A helical minibinder against a cupin domain-containing protein

This site on a bacterial cupin domain-containing protein mixes small hydrophobic patches with charged side chains and exposed backbone, mostly in loops. A binder has to cover the greasy parts without stranding the polar groups between them. Every structure and binding effect described here is a computational prediction rather than a measurement.

The target sequence is: MNTYLTPYDPNKQFSTPERCTINELLNHAGDSQCSIARAAVAPGICTQLHALKNTIERYIILSGQGRVFINHEAPEEVSALDSISIPADVAQKIENTGQTELVFLCICTPRFEQKNYYTLEEE

The starting binder, of 69 residues, is: MITKEEFKAYLKELEKIKNEEDLEALYDIVMDELYEDLENGNEEELQRIYSYYYRARYRFEKVRRRLRQ

Folding the sequences together gives this model.
């Protein structure tokens, strides 16, 4: 492959047990240093509390209103163009506190791999 | 390897902790066991042990903050 462009493909969107939808915009082994996904959370929904092994995750809010929870810190209200940087191995979740879809980018360094995802909710 | 039942029992003991000295003593016991298991586990065991590792760190810190209030 000899292209630097990955066109957006809405057909790659999928729902997760984390209670959000994900579209992976850039995530492949040839670019191991970073991945980017588009996440969408319906009004009133809070994602699963989780940690990413050895992986820093950043949320960049594109639209909507939310509340982010990082470890045991006081929750922070977030809205469009806010950026949230979550250290590796730190518990995280985000809630949609608005009336419209909460849409944000998830930027992981190194790239997201499912094997590094650990839920902190009991099963 | 620590079992689901053993880990659950540690979390129940955590709920009874009333001071930082007892908290840190229990934390040391749990984390020492988890670190040993992380060194010795196969791929499937490590997935479970890492889950306990993250859950322990989160739960103990919550109690630690409560005791310091």
């Amino acid at each position: 492959m000899n292209t630097y462009l990955t066109p957006y493909d809405p057909n790659k969107q999928f729902s997760t047990p984390e209670r959000c939808t994900i579209n992976e915009l850039l995530n492949h082994a040839g670019d191991s240093q970073c991945s980017i996904a588009r996440a969408a959370v319906a009004p009133g929904i809070c994602t699963q509390l989780h940690a990413l092994k050895n992986t820093i995750e950043r949320y960049i809010i594109l639209s909507g209103q939310g509340r982010v929870f990082i470890n045991h810190e006081a929750p922070e209200e977030v809205s469009a163009l806010d950026s949230i940087s979550i250290p590796a191995d730190v518990a995280q979740k985000i809630e949609n506190t608005g009336q419209t879809e909460l849409v944000f980018l998830c930027i992981c360094t190194p790239r997201f791999e499912q094997k590094n995802y650990y839920t902190l909710e009991e099963e | 390897m620590i079992t689901k039942e053993e880990f659950k029992a540690y979390l129940k003991e955590l709920e009874k902790i009333k001071n930082e000295e007892d908290l840190e003593a229990l934390y040391d016991i749990v984390m020492d066991e988890l670190y040993e298991d992380l060194e010795n586990g196969n791929e499937e065991e490590l997935q479970r042990i890492y889950s306990y590792y993250y859950r322990a760190r989160y739960r103990f810190e919550k109690v630690r903050r409560r005791l310091r209030q």

The binder engages through helix 3. Its Q47 and Y50 lie against target Y118, Y54 and Y58 fill the middle, R55 and R59 pair with target E122, and E61, K62 and R65 gather around target H72. Each step makes substitutions in the incumbent, the best binder so far, and only favored sets are carried forward.

Step 1 combines R55L and R65K, and the calculation strongly disfavors it. The arginines form salt bridges with target E122 and E73, respectively. The variant cannot be placed reliably, so neither substitution can be singled out.

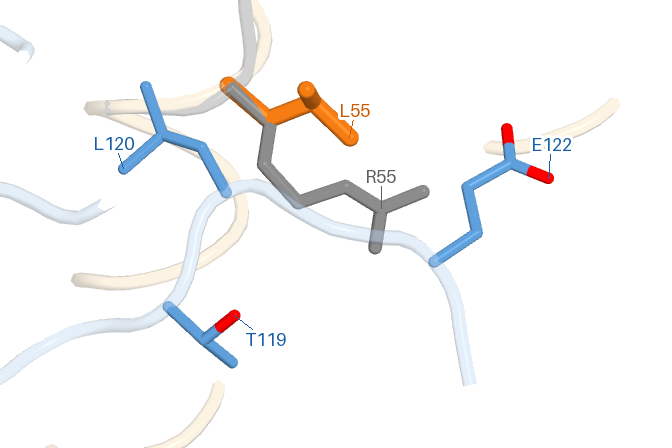
R55L overlaid on the earlier pose near target T119, L120 and E122, with the old side chain gray, the new one orange and the target blue. These views use one predicted model apiece and draw its polar contacts as dashes; the text goes by what most predictions agree on, which may be fewer bonds.

Y50F with K62T leaves the calculation essentially indifferent. Phenylalanine rests against target K53 and Y118 as tyrosine does, suggesting that the hydroxyl matters little. Threonine keeps the backbone hydrogen bond to target H72 and trades lysine's packing there for further hydrogen bonding.

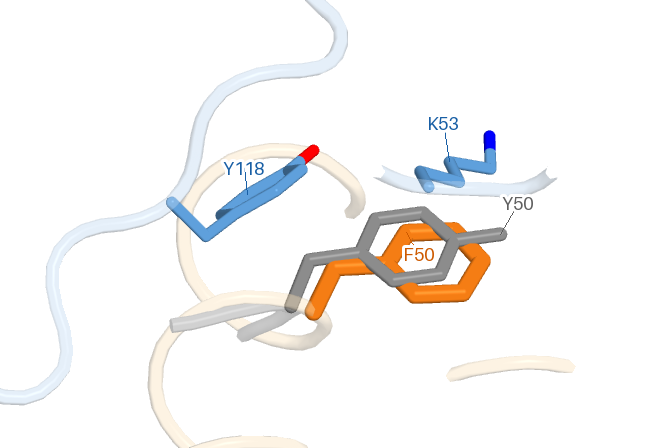
Y50F beside target K53 and Y118.

R55G and E61M together are heavily disfavored, and no dependable pose emerges. Glycine has no side chain to offer target L120 or E122 and generally destabilizes helices, although replacing the glutamate that lies against target H72 may also contribute.

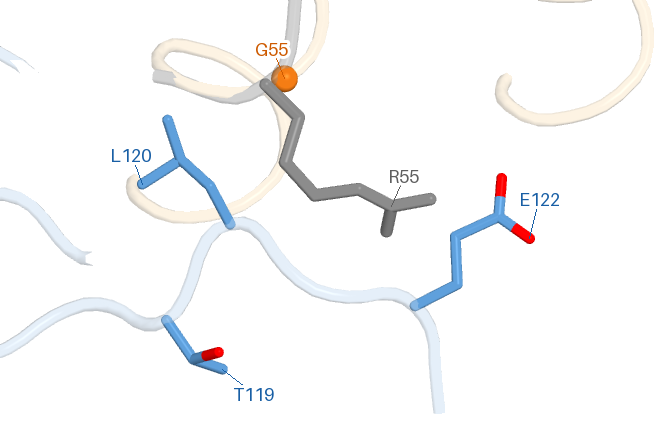
R55G overlaid on the earlier pose, with target T119, L120 and E122.

Step 4 brings Y54N, E61N and R65H, which are disfavored by a wide margin. Binder Y54 touches target A51, K53, Y118 and L120 and hydrogen-bonds to D89, a span asparagine is probably too small to cover. The other substitutions alter partners of target H72, and the variant's placement is uncertain.

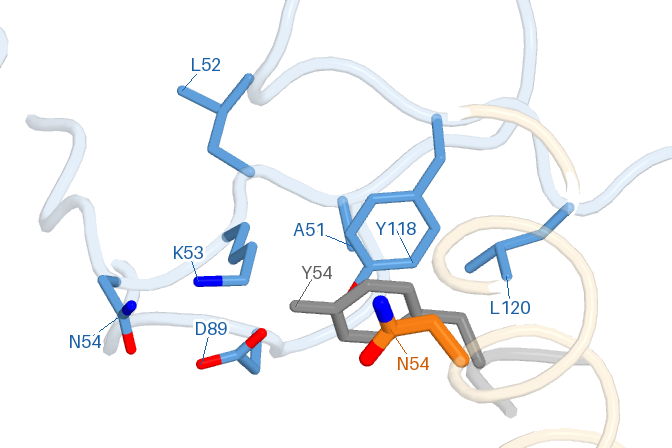
Y54N among target A51, K53, D89, Y118 and L120.

The calculation disfavors I17M, Y54L and R55L as a set. Binder L54 retains packing against target D89 and Y118 but loses the hydrogen bond, while L55 keeps target L120 and gives up the E122 salt bridge. New hydrogen bonds from binder Y50 and R57 to target D89 apparently do not compensate. Position 17, in a binder loop, makes no lasting contact.

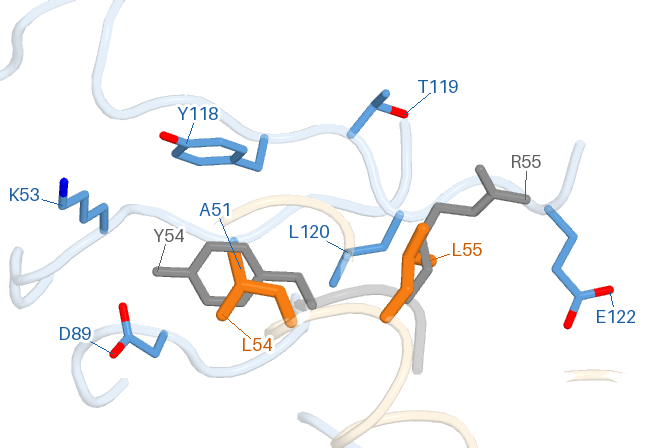
Y54L and R55L with target D89, Y118, L120 and E122.

With Q47L, Y58M and E61R, the design is strongly disfavored and has no trustworthy pose. The ring of binder Y58 nestles among target L49, N71, H72, A91 and L120. Flexible methionine may fill that space poorly, but its effect cannot be separated from the others.

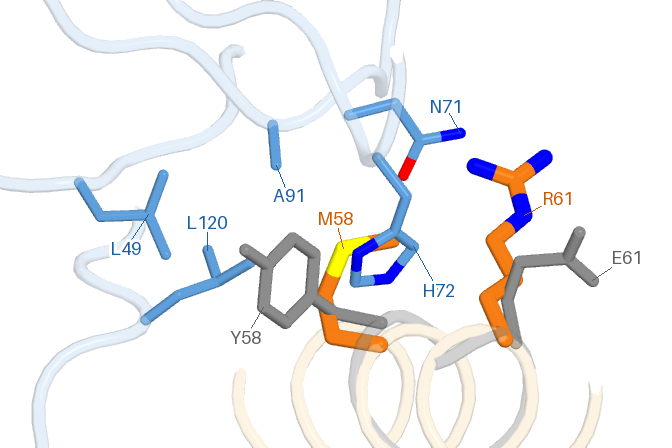
Y58M and E61R overlaid on the earlier pose, near target L49, N71, H72 and A91.

Step 7, R55P with Y58P, is sharply disfavored. Proline lacks the amide hydrogen that a helix needs, so these substitutions probably distort helix 3 as well as removing side chains that cover target L120. No reliable pose results.

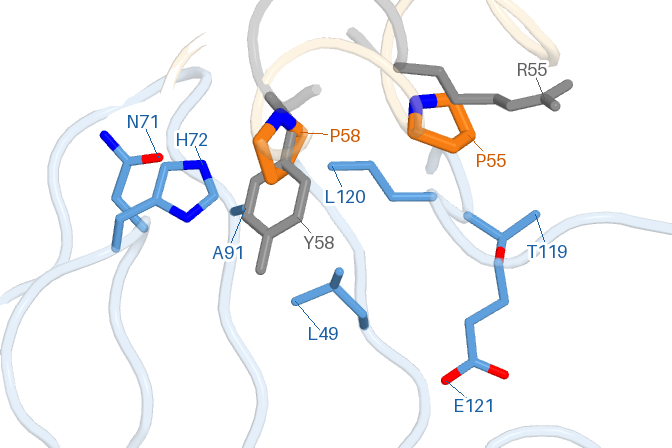
R55P and Y58P overlaid on the earlier pose, near target L49, H72 and L120.

Y50W with K62G is favored by the calculation, and this pair enters the incumbent. Tryptophan meets the same target residues as tyrosine, K53 and Y118, and its larger ring plausibly covers them better. Glycine gives up packing against target H72 but keeps the backbone hydrogen bond, which needs no side chain. This step alone cannot apportion the gain.

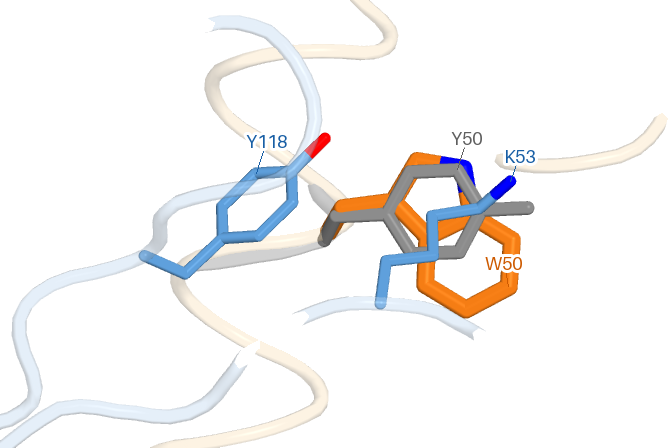
Y50W against target K53 and Y118.

F7I, Y54L and R65A together are neither favored nor disfavored. Leucine keeps only target D89 and Y118, alanine abandons target H72 and E73, and position 7 in binder helix 1 has no steady contact. The losses may be offset as binder S51 settles against target Y118 and binder R55 hydrogen-bonds to the backbone of target T119 and E121.

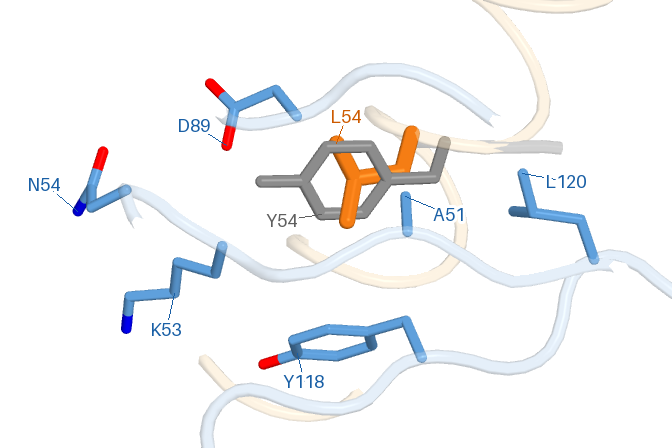
Y54L with target A51, K53, D89, Y118 and L120.

Step 10 pairs S51H with E61Q and is disfavored. Histidine packs against target T119, which serine only grazes, and glutamine swaps packing against target H72 for a hydrogen bond to N71. Binder Y54 loses target L120, while binder R59 gains a salt bridge to target E122. These mixed changes do not clearly explain the result.

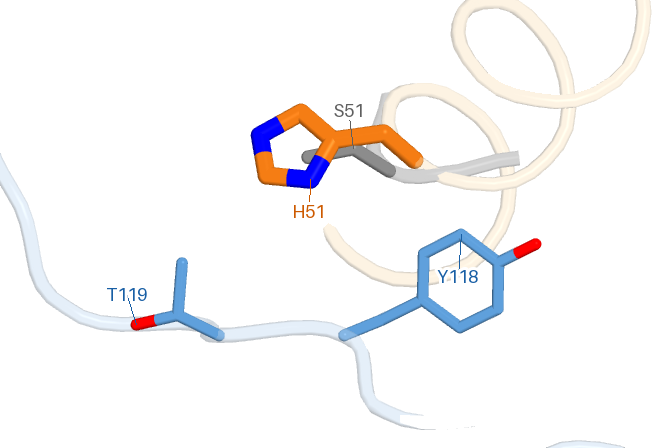
S51H beside target Y118 and T119.

For Y54S with R65A, the calculation is strongly unfavorable. Serine scarcely reaches target Y118 and L120, and alanine again loses target H72 and E73. Since R65A is tolerated alongside Y54L and F7I, the likely problem is too little hydrophobic bulk at binder position 54.

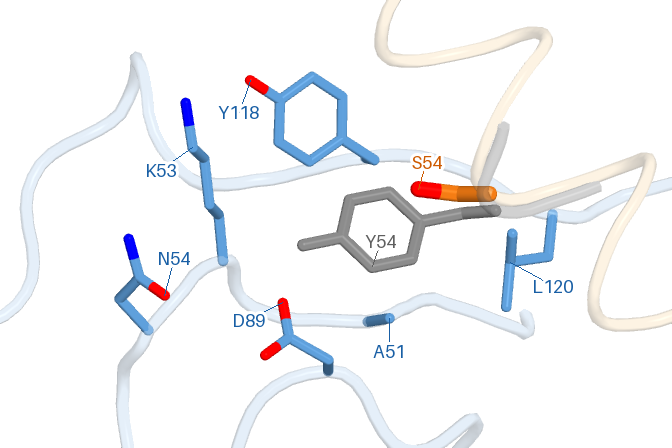
Y54S with target A51, K53, D89, Y118 and L120.

W50E and Y58V come out heavily disfavored, and the binder shifts on the target. Glutamate holds neither target K53 nor Y118. Valine keeps target A91 and L120 but leaves L49, N71 and H72 for A51 and D89, suggesting that one or both rings help set the helix's position.

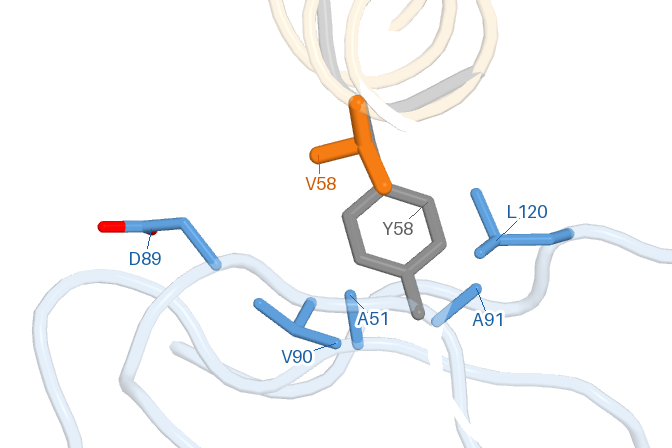
Y58V with the old binder overlaid on the new pose, near target A51, D89, A91 and L120.

Step 13, Q47F with R65Q, makes no appreciable difference to the calculation. Phenylalanine preserves packing against target Y118, while the new glutamine only brushes target H72 and loses the E73 salt bridge. As in step 9, binder R65 looks replaceable.

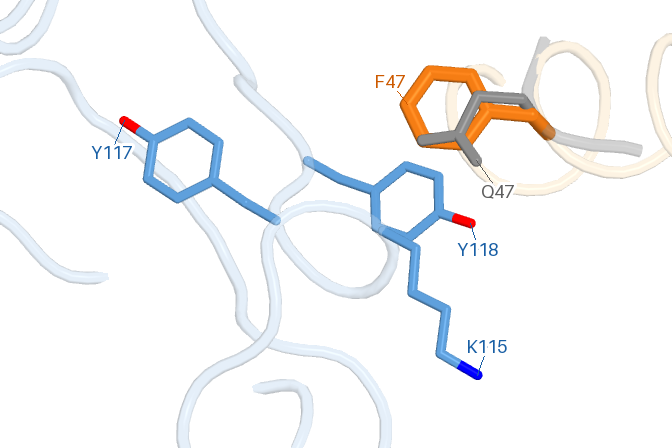
Q47F near target K115, Y117 and Y118.

The pair Y54R and E61K is strongly disfavored, leaving no credible pose. Arginine might seem a partner for target D89, but it removes the ring and puts positive charge near target K53. Lysine also reverses the charge beside target H72, and either change could be responsible.

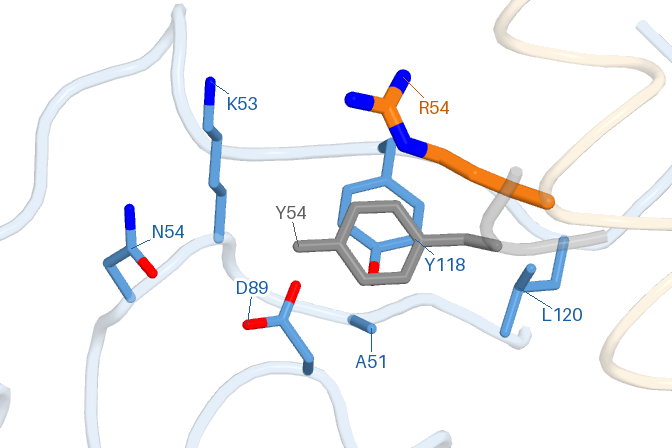
Y54R among target A51, K53, D89 and Y118.

I17K, S51H and R55L are favored together and pass into the incumbent. Histidine now packs against target Y118 and hydrogen-bonds to the T119 backbone. Leucine suits the hydrophobic target L120, though the E122 salt bridge goes, and binder E61 moves from target H72 to a hydrogen bond with N71. Binder K17 makes no steady contact. Both S51H and R55L also occur in disfavored sets, so the benefit seems to depend on context.

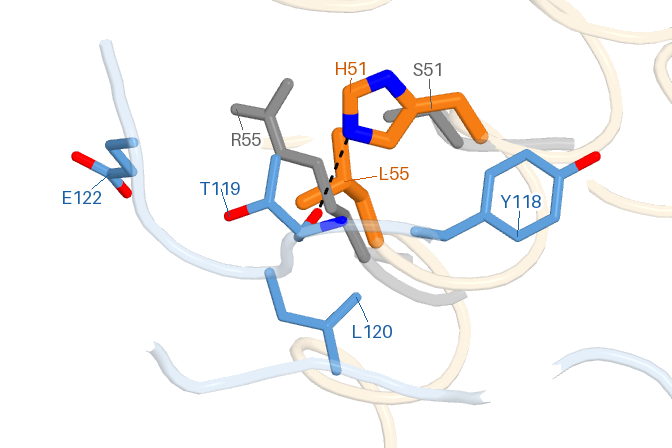
R55L and S51H with target Y118, T119, L120 and E122.

Step 16 makes Q47W and W50Y, which the calculation disfavors. In this incumbent, binder Q47 hydrogen-bonds to target Y118 and the K115 backbone, whereas tryptophan offers only packing against Y118. Tyrosine at position 50 keeps the same partners with a smaller ring. Lost hydrogen bonds, reduced coverage or both could explain the decline.

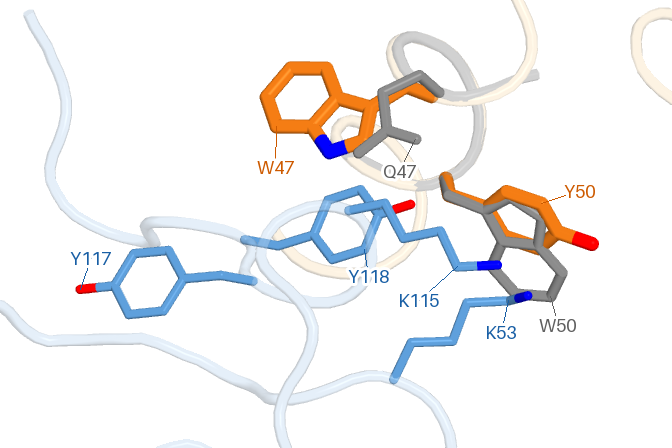
Q47W and W50Y near target K53, K115 and Y118.

Combining H51Y, Y54F and Y58F is disfavored by a large margin. Packing is largely preserved, but hydrogen bonds to target D89 and the T119 backbone vanish, as does binder R65's salt bridge with target E73. The polar losses may matter collectively, since step 9 tolerates losing the D89 bond and that salt bridge while gaining other contacts.

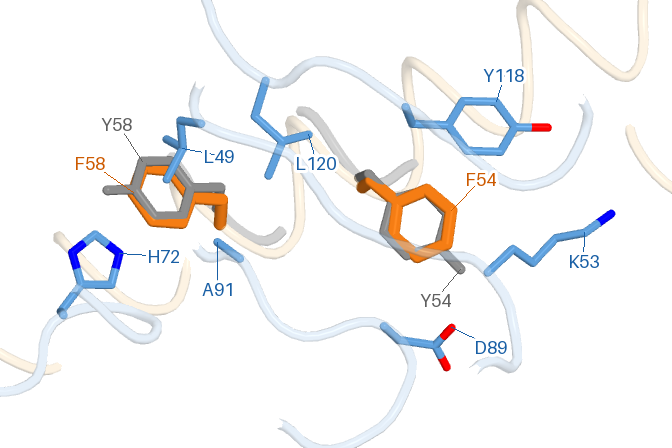
Y58F and Y54F among target L49, K53, H72, D89 and Y118.

Q47A with Y58W is disfavored. Tryptophan keeps tyrosine's partners, but alanine hardly reaches target Y118 and loses glutamine's hydrogen bonds, and binder E61 lets go of target N71. Those losses are a plausible cause, though the bulkier ring may share the cost.

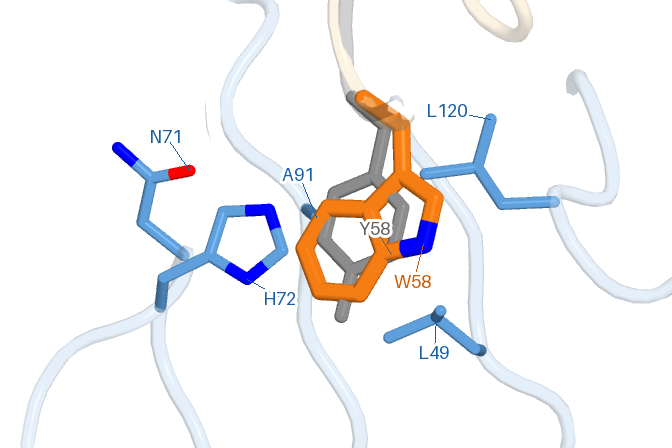
Y58W among target L49, N71, H72, A91 and L120.

The best design is that of step 15, which carries I17K, Y50W, S51H, R55L and K62G. It is favored over the start, and its interface is predicted with confidence.

Its sequence is: MITKEEFKAYLKELEKKKNEEDLEALYDIVMDELYEDLENGNEEELQRIWHYYYLARYRFEGVRRRLRQ

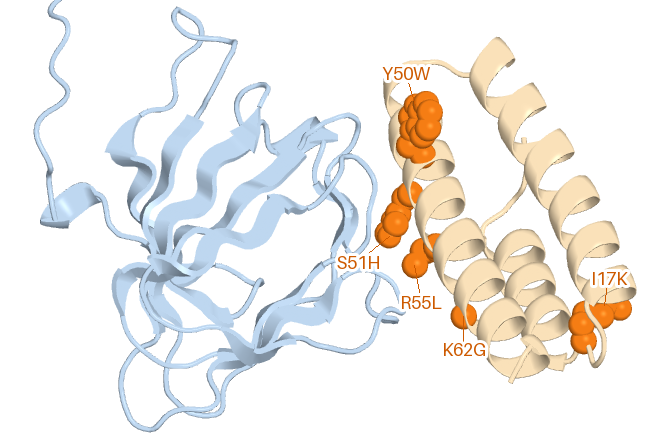
The final complex, with the target pale blue, the binder pale orange and side chains that differ from the start as orange spheres.

Against this target, the predictions favor an unbroken helix with large rings at binder positions 50, 54 and 58: tryptophan over target K53 and Y118, tyrosine reaching target D89, and tyrosine among target L49, H72 and A91. Leucine can serve at 54 in some company. Around this core they favor hydrogen bonds to the target backbone, from binder Q47 and H51, although phenylalanine at 47 is tolerated in an earlier background. Binder L55 suits target L120 when accompanied by H51 and K17, with binder R59 still pairing with target E122. Binder positions 62 and 65 are more forgiving. The changes to avoid, all judged in combinations, are prolines in helix 3, small polar or charged residues at 54, loss of the ring at 50 or 58, and removal of several polar contacts with nothing gained in return.